The target is an ester cyclase from Legionellales.

Target sequence: MENLSLIKKYQNFVWDQKNSGVINDFFCEEAVIYTATKQTRSISEFKKVIESWFIGFPQLKLYWDDYICDGDKVVVRWHAQGRHDGDFLGFTPTYKNIDYSGVTIYQLAKDKIVKYWAFADMAHIKAQLIK

Starting nanobody, numbered sequentially along the chain: QVQLVESGGALVQPGGSLRLSCAASGFTVRIRVLRWYRQAPGKEREWVAGMGTDGSLKSYEDSVKGRFTISRDDARNTVYLQMNSLKPEDTAVYYCNVYLGREYWGQGTQVTVSS

This is the structural model for those sequences.
Amino acid sequence: MENLSLIKKYQNFVWDQKNSGVINDFFCEEAVIYTATKQTRSISEFKKVIESWFIGFPQLKLYWDDYICDGDKVVVRWHAQGRHDGDFLGFTPTYKNIDYSGVTIYQLAKDKIVKYWAFADMAHIKAQLIK
Amino acid sequence: QVQLVESGGALVQPGGSLRLSCAASGFTVRIRVLRWYRQAPGKEREWVAGMGTDGSLKSYEDSVKGRFTISRDDARNTVYLQMNSLKPEDTAVYYCNVYLGREYWGQGTQVTVSS
């Protein structure tokens, strides 16, 4: 199975459709996961991190801007837009629109994600929520 | 065809309790993030509570923390909002909400807390 195809399927189901219940279908049990806000080896904790974004920004829209594939890695440059409609990282809803960007690096083996690094501009997000 | 149907809204006295229900069809509540919103007369719709898929991630707007509880019954495909210690400022139309490529809303259920 092609690595790019797996990542696009993961992006579509989990992030585009906000189908958070299927996150673990894409990750091996022992995956090492570096999210924008915390490091974890628990798919259950990773699912909670993702779902916290959906609580805070129920209309979150991601744009998958670039894909770079090399060996067992896929790198995706992306940006996102959403309205702050729920609690997020201690911020009570501001109902402000935000726009931010990031990069996610995936390492795959045996048709599963084994390592995951997400880098998002959290300072930019927080600055938009304050103003 | 995705549908959300709220029920359980009523007229209650301050300090009373109500349980709202949101019956879902066209999708499975267990695998989605579910939310409750409310809209008071003359105000914008505001978020009240949200719940993740495993039930351990629950989040509430500050003014309802400790009084309201979001929960679900997977067998009935239904989401609940238990509202205790109700106050006149809780008077609003309550809506449940899910995102499945777009936002879906129910028709709402009226809660009135009469002082």

All structures and binding effects described here come from computed models of the complex, not from measurements.

The first mutant changes the binder's Tyr99 to Asn in CDR3. The starting design has no reliable placement on the target, so its residues have no assignable partners. The mutant scores below it and is dropped. Its placement is also uncertain, leaving the result unexplained.

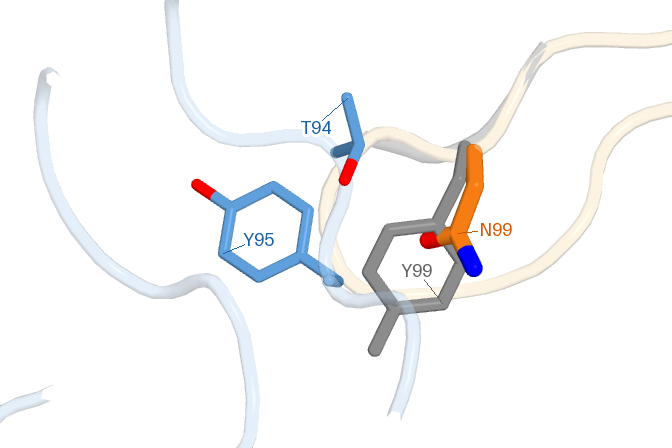
Tyr99 to Asn, with the old binder laid onto the new pose, the old side chain gray, the new one orange and target Thr94 and Tyr95 blue. Here and below, any dashes link polar atoms that lie close in one sampled model; the discussion ignores those that don't recur across predictions.

In CDR1, Arg32 to Glu reverses a charge on the starting design. The result is a poorer predicted binder, again without a settled pose to suggest why, and Arg32 stays.

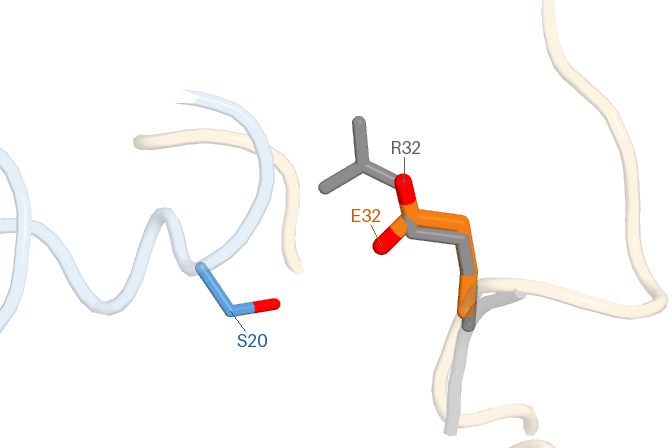
Arg32 to Glu with target Ser20, the old binder laid onto the new pose.

Gly52 to Ile adds a branched side chain to CDR2. Predicted affinity falls, so glycine is retained. Neither model offers trustworthy contacts to compare.

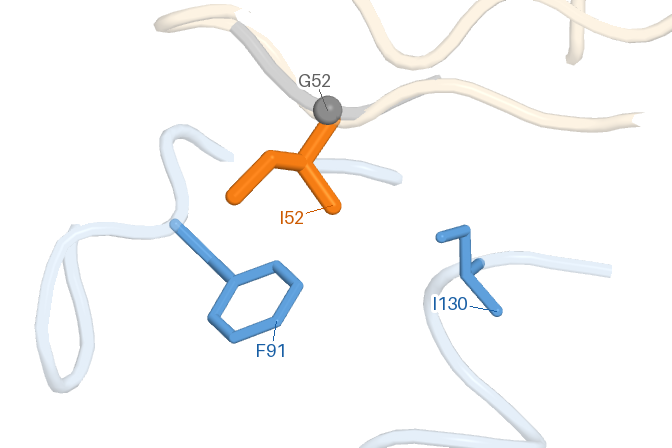
Gly52 to Ile with target Phe91 and Ile130, the old binder laid onto the new pose.

Val33 to Leu lengthens a hydrophobic side chain in CDR1. This mutant is expected to be a weaker binder than the start and is set aside, its position on the target still unresolved.

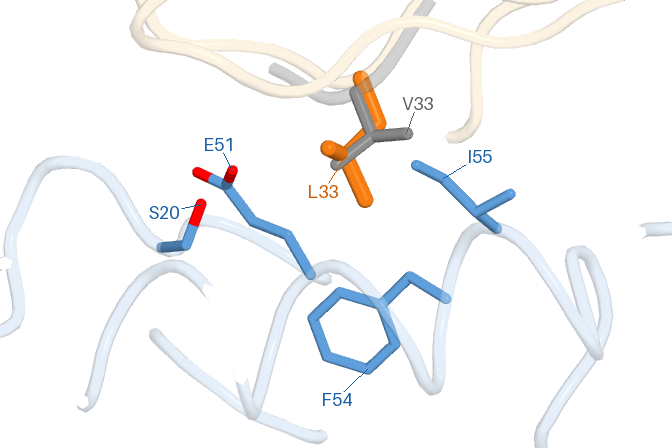
Val33 to Leu with target Ser20, Glu51, Phe54 and Ile55.

Also in CDR1, Arg35 to Tyr replaces a flexible, charged side chain with an aromatic one. The modelled interaction gets much stronger, making this the best design so far. The nanobody now has a defined pose, in which Tyr35 rests against target Phe54 and Pro58 and hydrogen-bonds to the Phe54 backbone. A ring that covers nonpolar surface while presenting a hydroxyl probably anchors the complex.

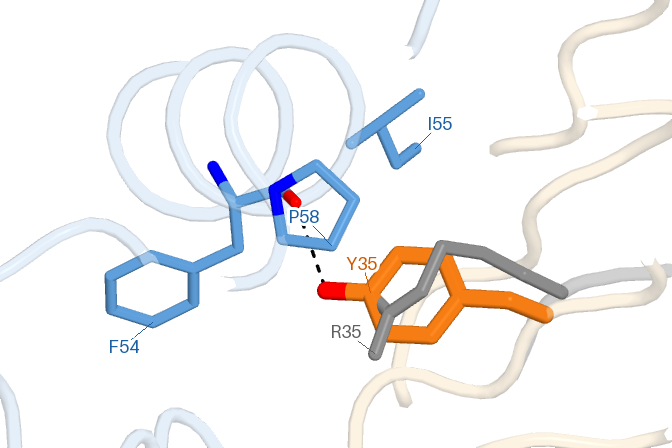
Arg35 to Tyr with target Phe54, Ile55 and Pro58.

With Tyr35 in place, Tyr99 to Asn is tried again, this time replacing a ring that lies against target Lys18 and Gln59. Predicted affinity rises, and the change is kept. Asn99 still touches Lys18 and trades the Gln59 contact for a hydrogen bond to the target's Pro58 backbone. The same change hurt the starting design, which suggests that the small amide helps only once the binder is held in position.

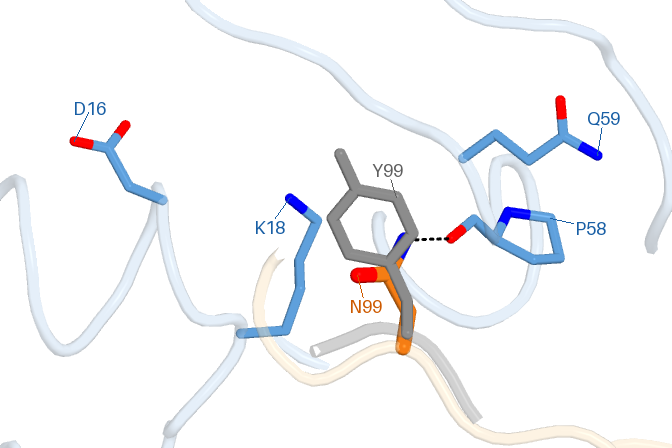
Tyr99 to Asn with target Asp16, Lys18, Pro58 and Gln59.

Thr53 to Asn alters a CDR2 residue that sits against target Glu51 and hydrogen-bonds to it through both backbone and side chain. The mutant scores far below the best design so far and is discarded. Asn53 bonds to the backbone of target Gly90 instead, and the binder's Trp47 loses contact with target Asp87. Threonine's hydroxyl seems to secure Glu51 in a way the longer amide cannot.

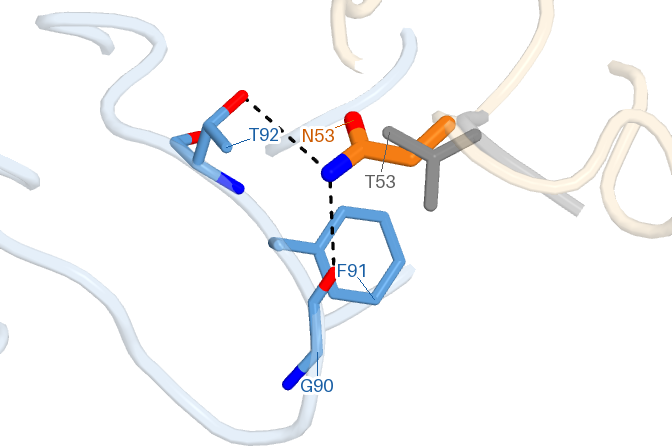
Thr53 to Asn with target Gly90, Phe91 and Thr92, the old binder laid onto the new pose.

Gly50 to Asn introduces a side chain where CDR2 only grazes target Ile55. This is a much poorer predicted binder, so Gly50 remains. The mutant has no dependable pose, perhaps because there is no room for an amide beside that nonpolar residue.

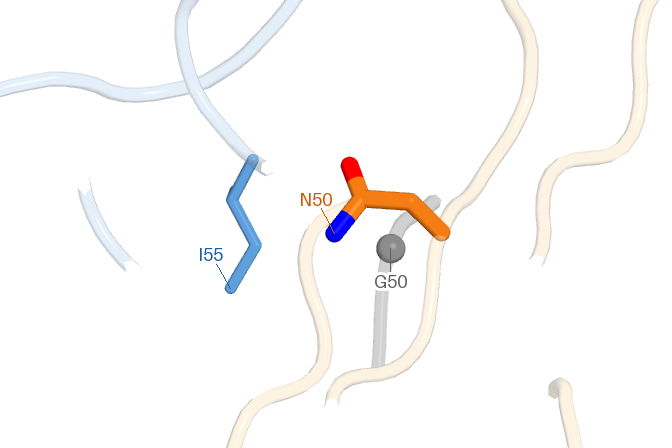
Gly50 to Asn with target Ile55.

Tyr35 to Ile puts an aliphatic side chain in place of the ring that meets target Phe54 and Pro58. Predicted affinity falls sharply, and tyrosine stays. The binder loses its defined placement. Hydrophobicity alone is apparently insufficient, since isoleucine has neither the flat face nor the hydroxyl to reach the Phe54 backbone.

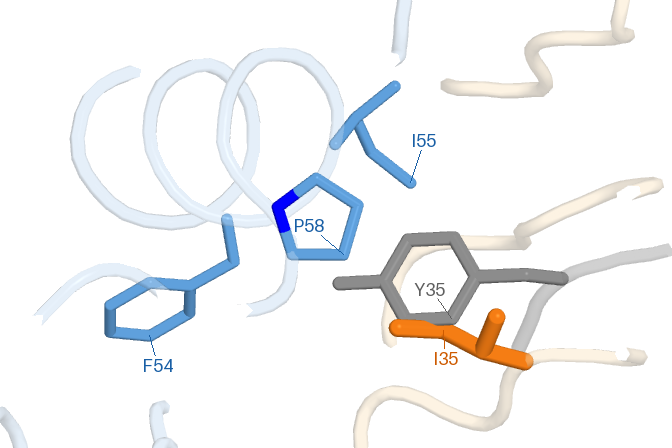
Tyr35 to Ile with target Phe54, Ile55 and Pro58.

Leu57 to Ile moves the branch point of a CDR2 side chain touching target Glu51 and Ile55. The modelled interaction is essentially unchanged, and Leu57 is carried forward. Ile57 keeps the Ile55 contact but not the one with Glu51, suggesting that the nonpolar contact matters more and either isomer can supply it.

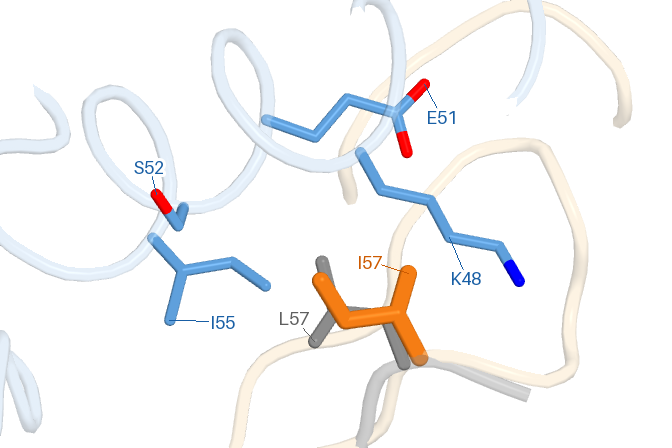
Leu57 to Ile with target Lys48, Glu51, Ser52 and Ile55.

Val33 to Asn places a polar group where valine nestles against target Glu51 and Phe54. The mutant is expected to be a weaker binder and is not kept. Asn33 retains only Phe54, while the binder's Trp47 loses target Asp87 and its Asn99 loses the bond to target Pro58. A compact nonpolar residue here probably helps seat the wider interface.

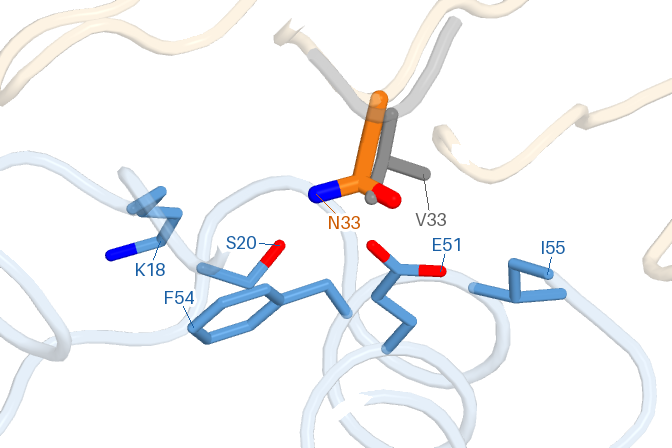
Val33 to Asn with target Lys18, Ser20, Glu51, Phe54 and Ile55.

Asn99 to Leu replaces the amide that touches target Lys18 and bonds to the Pro58 backbone. The modelled interaction gets much weaker, so Asn99 stays. Leucine touches both target residues but cannot make that hydrogen bond, and the framework's Tyr37 and Glu46 lose their respective contacts with target Asp85 and Tyr95. Because the two side chains are similar in size, the missing polar group is the likely cause.

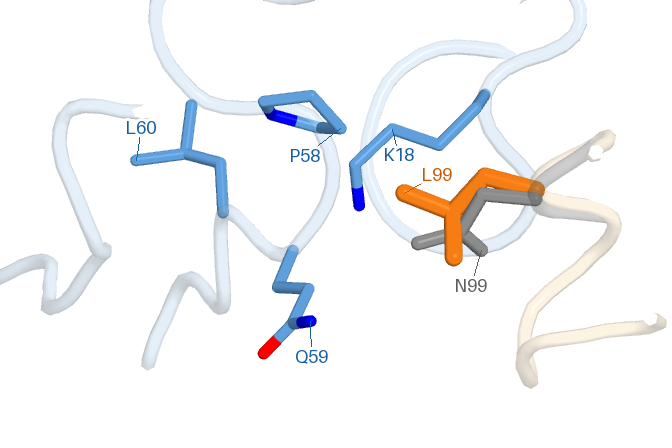
Asn99 to Leu with target Lys18, Pro58, Gln59 and Leu60.

Gly52 to Thr adds a small polar side chain where the binder just brushes target Glu51 and Ile55. The mutant scores far below the best design so far and is rejected. No reliable pose emerges. As isoleucine also did poorly here, the loop may need glycine's small size or backbone freedom.

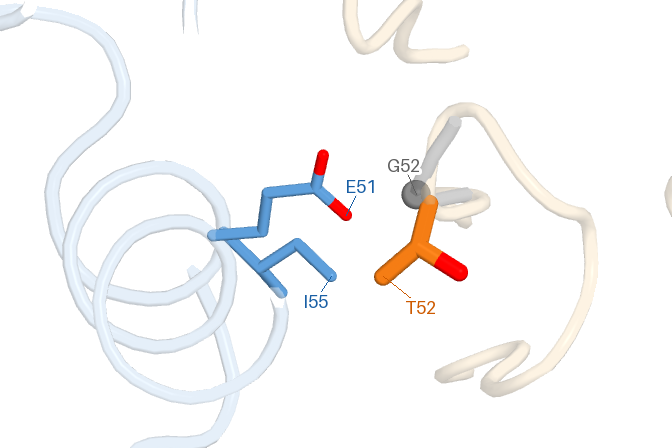
Gly52 to Thr with target Glu51 and Ile55, the mutant laid onto the earlier design's pose.

Tyr35 to Lys exchanges the ring lying on target Phe54 and Pro58 for a positively charged chain. The outcome is a far poorer predicted binder, and Tyr35 is retained. Like arginine, lysine leaves the placement uncertain, plausibly because a flexible cation suits this nonpolar patch badly.

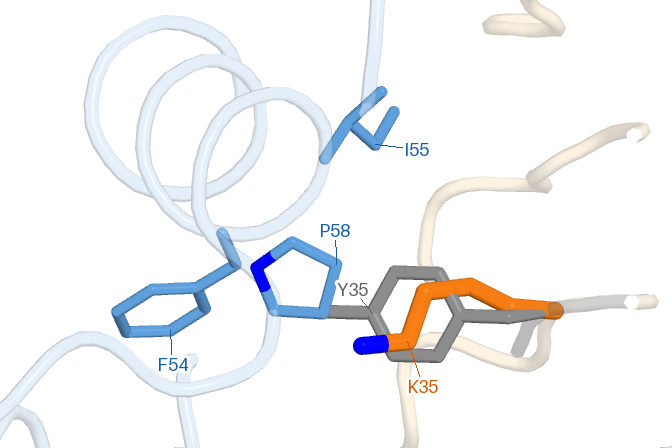
Tyr35 to Lys with target Phe54, Ile55 and Pro58, the mutant laid onto the earlier design's pose.

Arg30 to Ser shortens a CDR1 residue that has no consistent partner on the target. Predicted affinity rises, and the mutant becomes the best design so far. Serine makes no lasting contact either, so the contacts do not explain the gain.

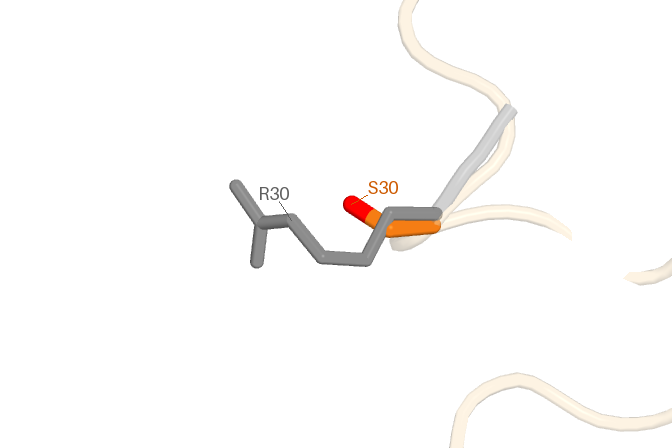
Arg30 to Ser, with no target residue close enough to be drawn.

On the design carrying Ser30, Asn99 to Leu again removes the amide that meets target Lys18 and the Pro58 backbone. This mutant is expected to be a much weaker binder and is dropped. It has no settled pose this time, reinforcing the inference that asparagine's hydrogen bond helps hold CDR3 in place.

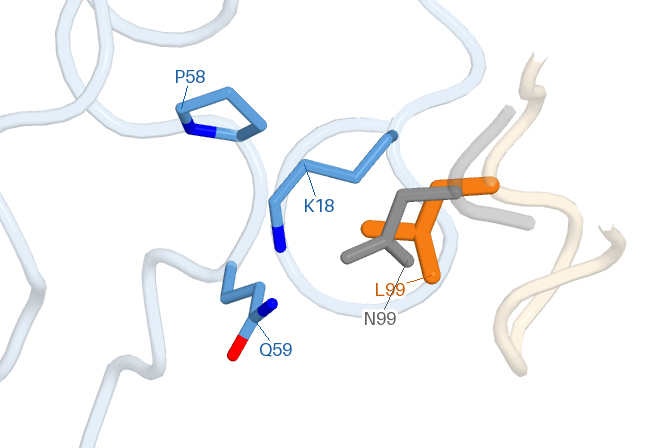
Asn99 to Leu with target Lys18, Pro58 and Gln59.

The best design overall combines Arg30 to Ser, Arg35 to Tyr and Tyr99 to Asn. It is a far better predicted binder than the start, with a confidently modelled interface.

Final sequence: QVQLVESGGALVQPGGSLRLSCAASGFTVSIRVLYWYRQAPGKEREWVAGMGTDGSLKSYEDSVKGRFTISRDDARNTVYLQMNSLKPEDTAVYYCNVNLGREYWGQGTQVTVSS

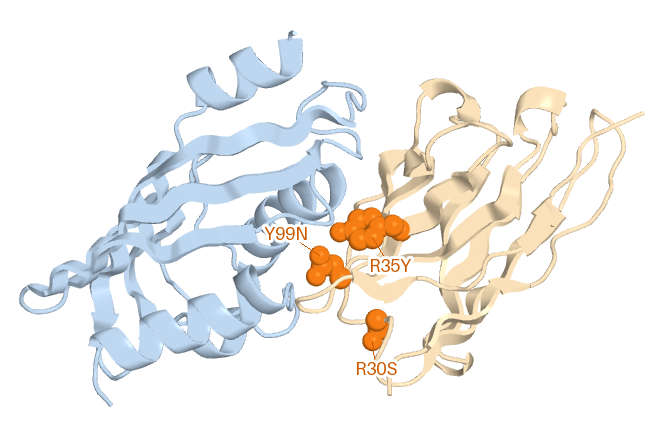
The whole final complex, with the target pale blue, the binder pale orange and the side chains that differ from the start as orange spheres.

Against this target, the predictions favor a binder that pairs close packing with hydrogen bonds to the target's backbone. Tyrosine at binder position 35 is central, covering target Phe54 and Pro58 and bonding to the Phe54 backbone. With it present, position 99 prefers asparagine, which reaches the Pro58 backbone. Valine suits position 33 beside target Phe54, threonine suits position 53 opposite target Glu51, and either leucine or isoleucine serves at 57 against target Ile55. Serine is preferred to arginine at 30, for unclear reasons.

The final model also has the binder's Arg32 bonding to the backbone of target Gln17 and Lys18, Ser56 to target Lys48, and Glu103 to target Gln59. Framework residues Tyr37, Glu46 and Trp47 engage the target between Asp85 and Tyr95. Of these supporting positions only 32 is varied, so the others' preferences remain open.

The predictions disfavor adding side chains at the binder's Gly50 or Gly52, charged or aliphatic residues at 35, leucine at 99, asparagine at 53, leucine or asparagine at 33, and glutamate at 32.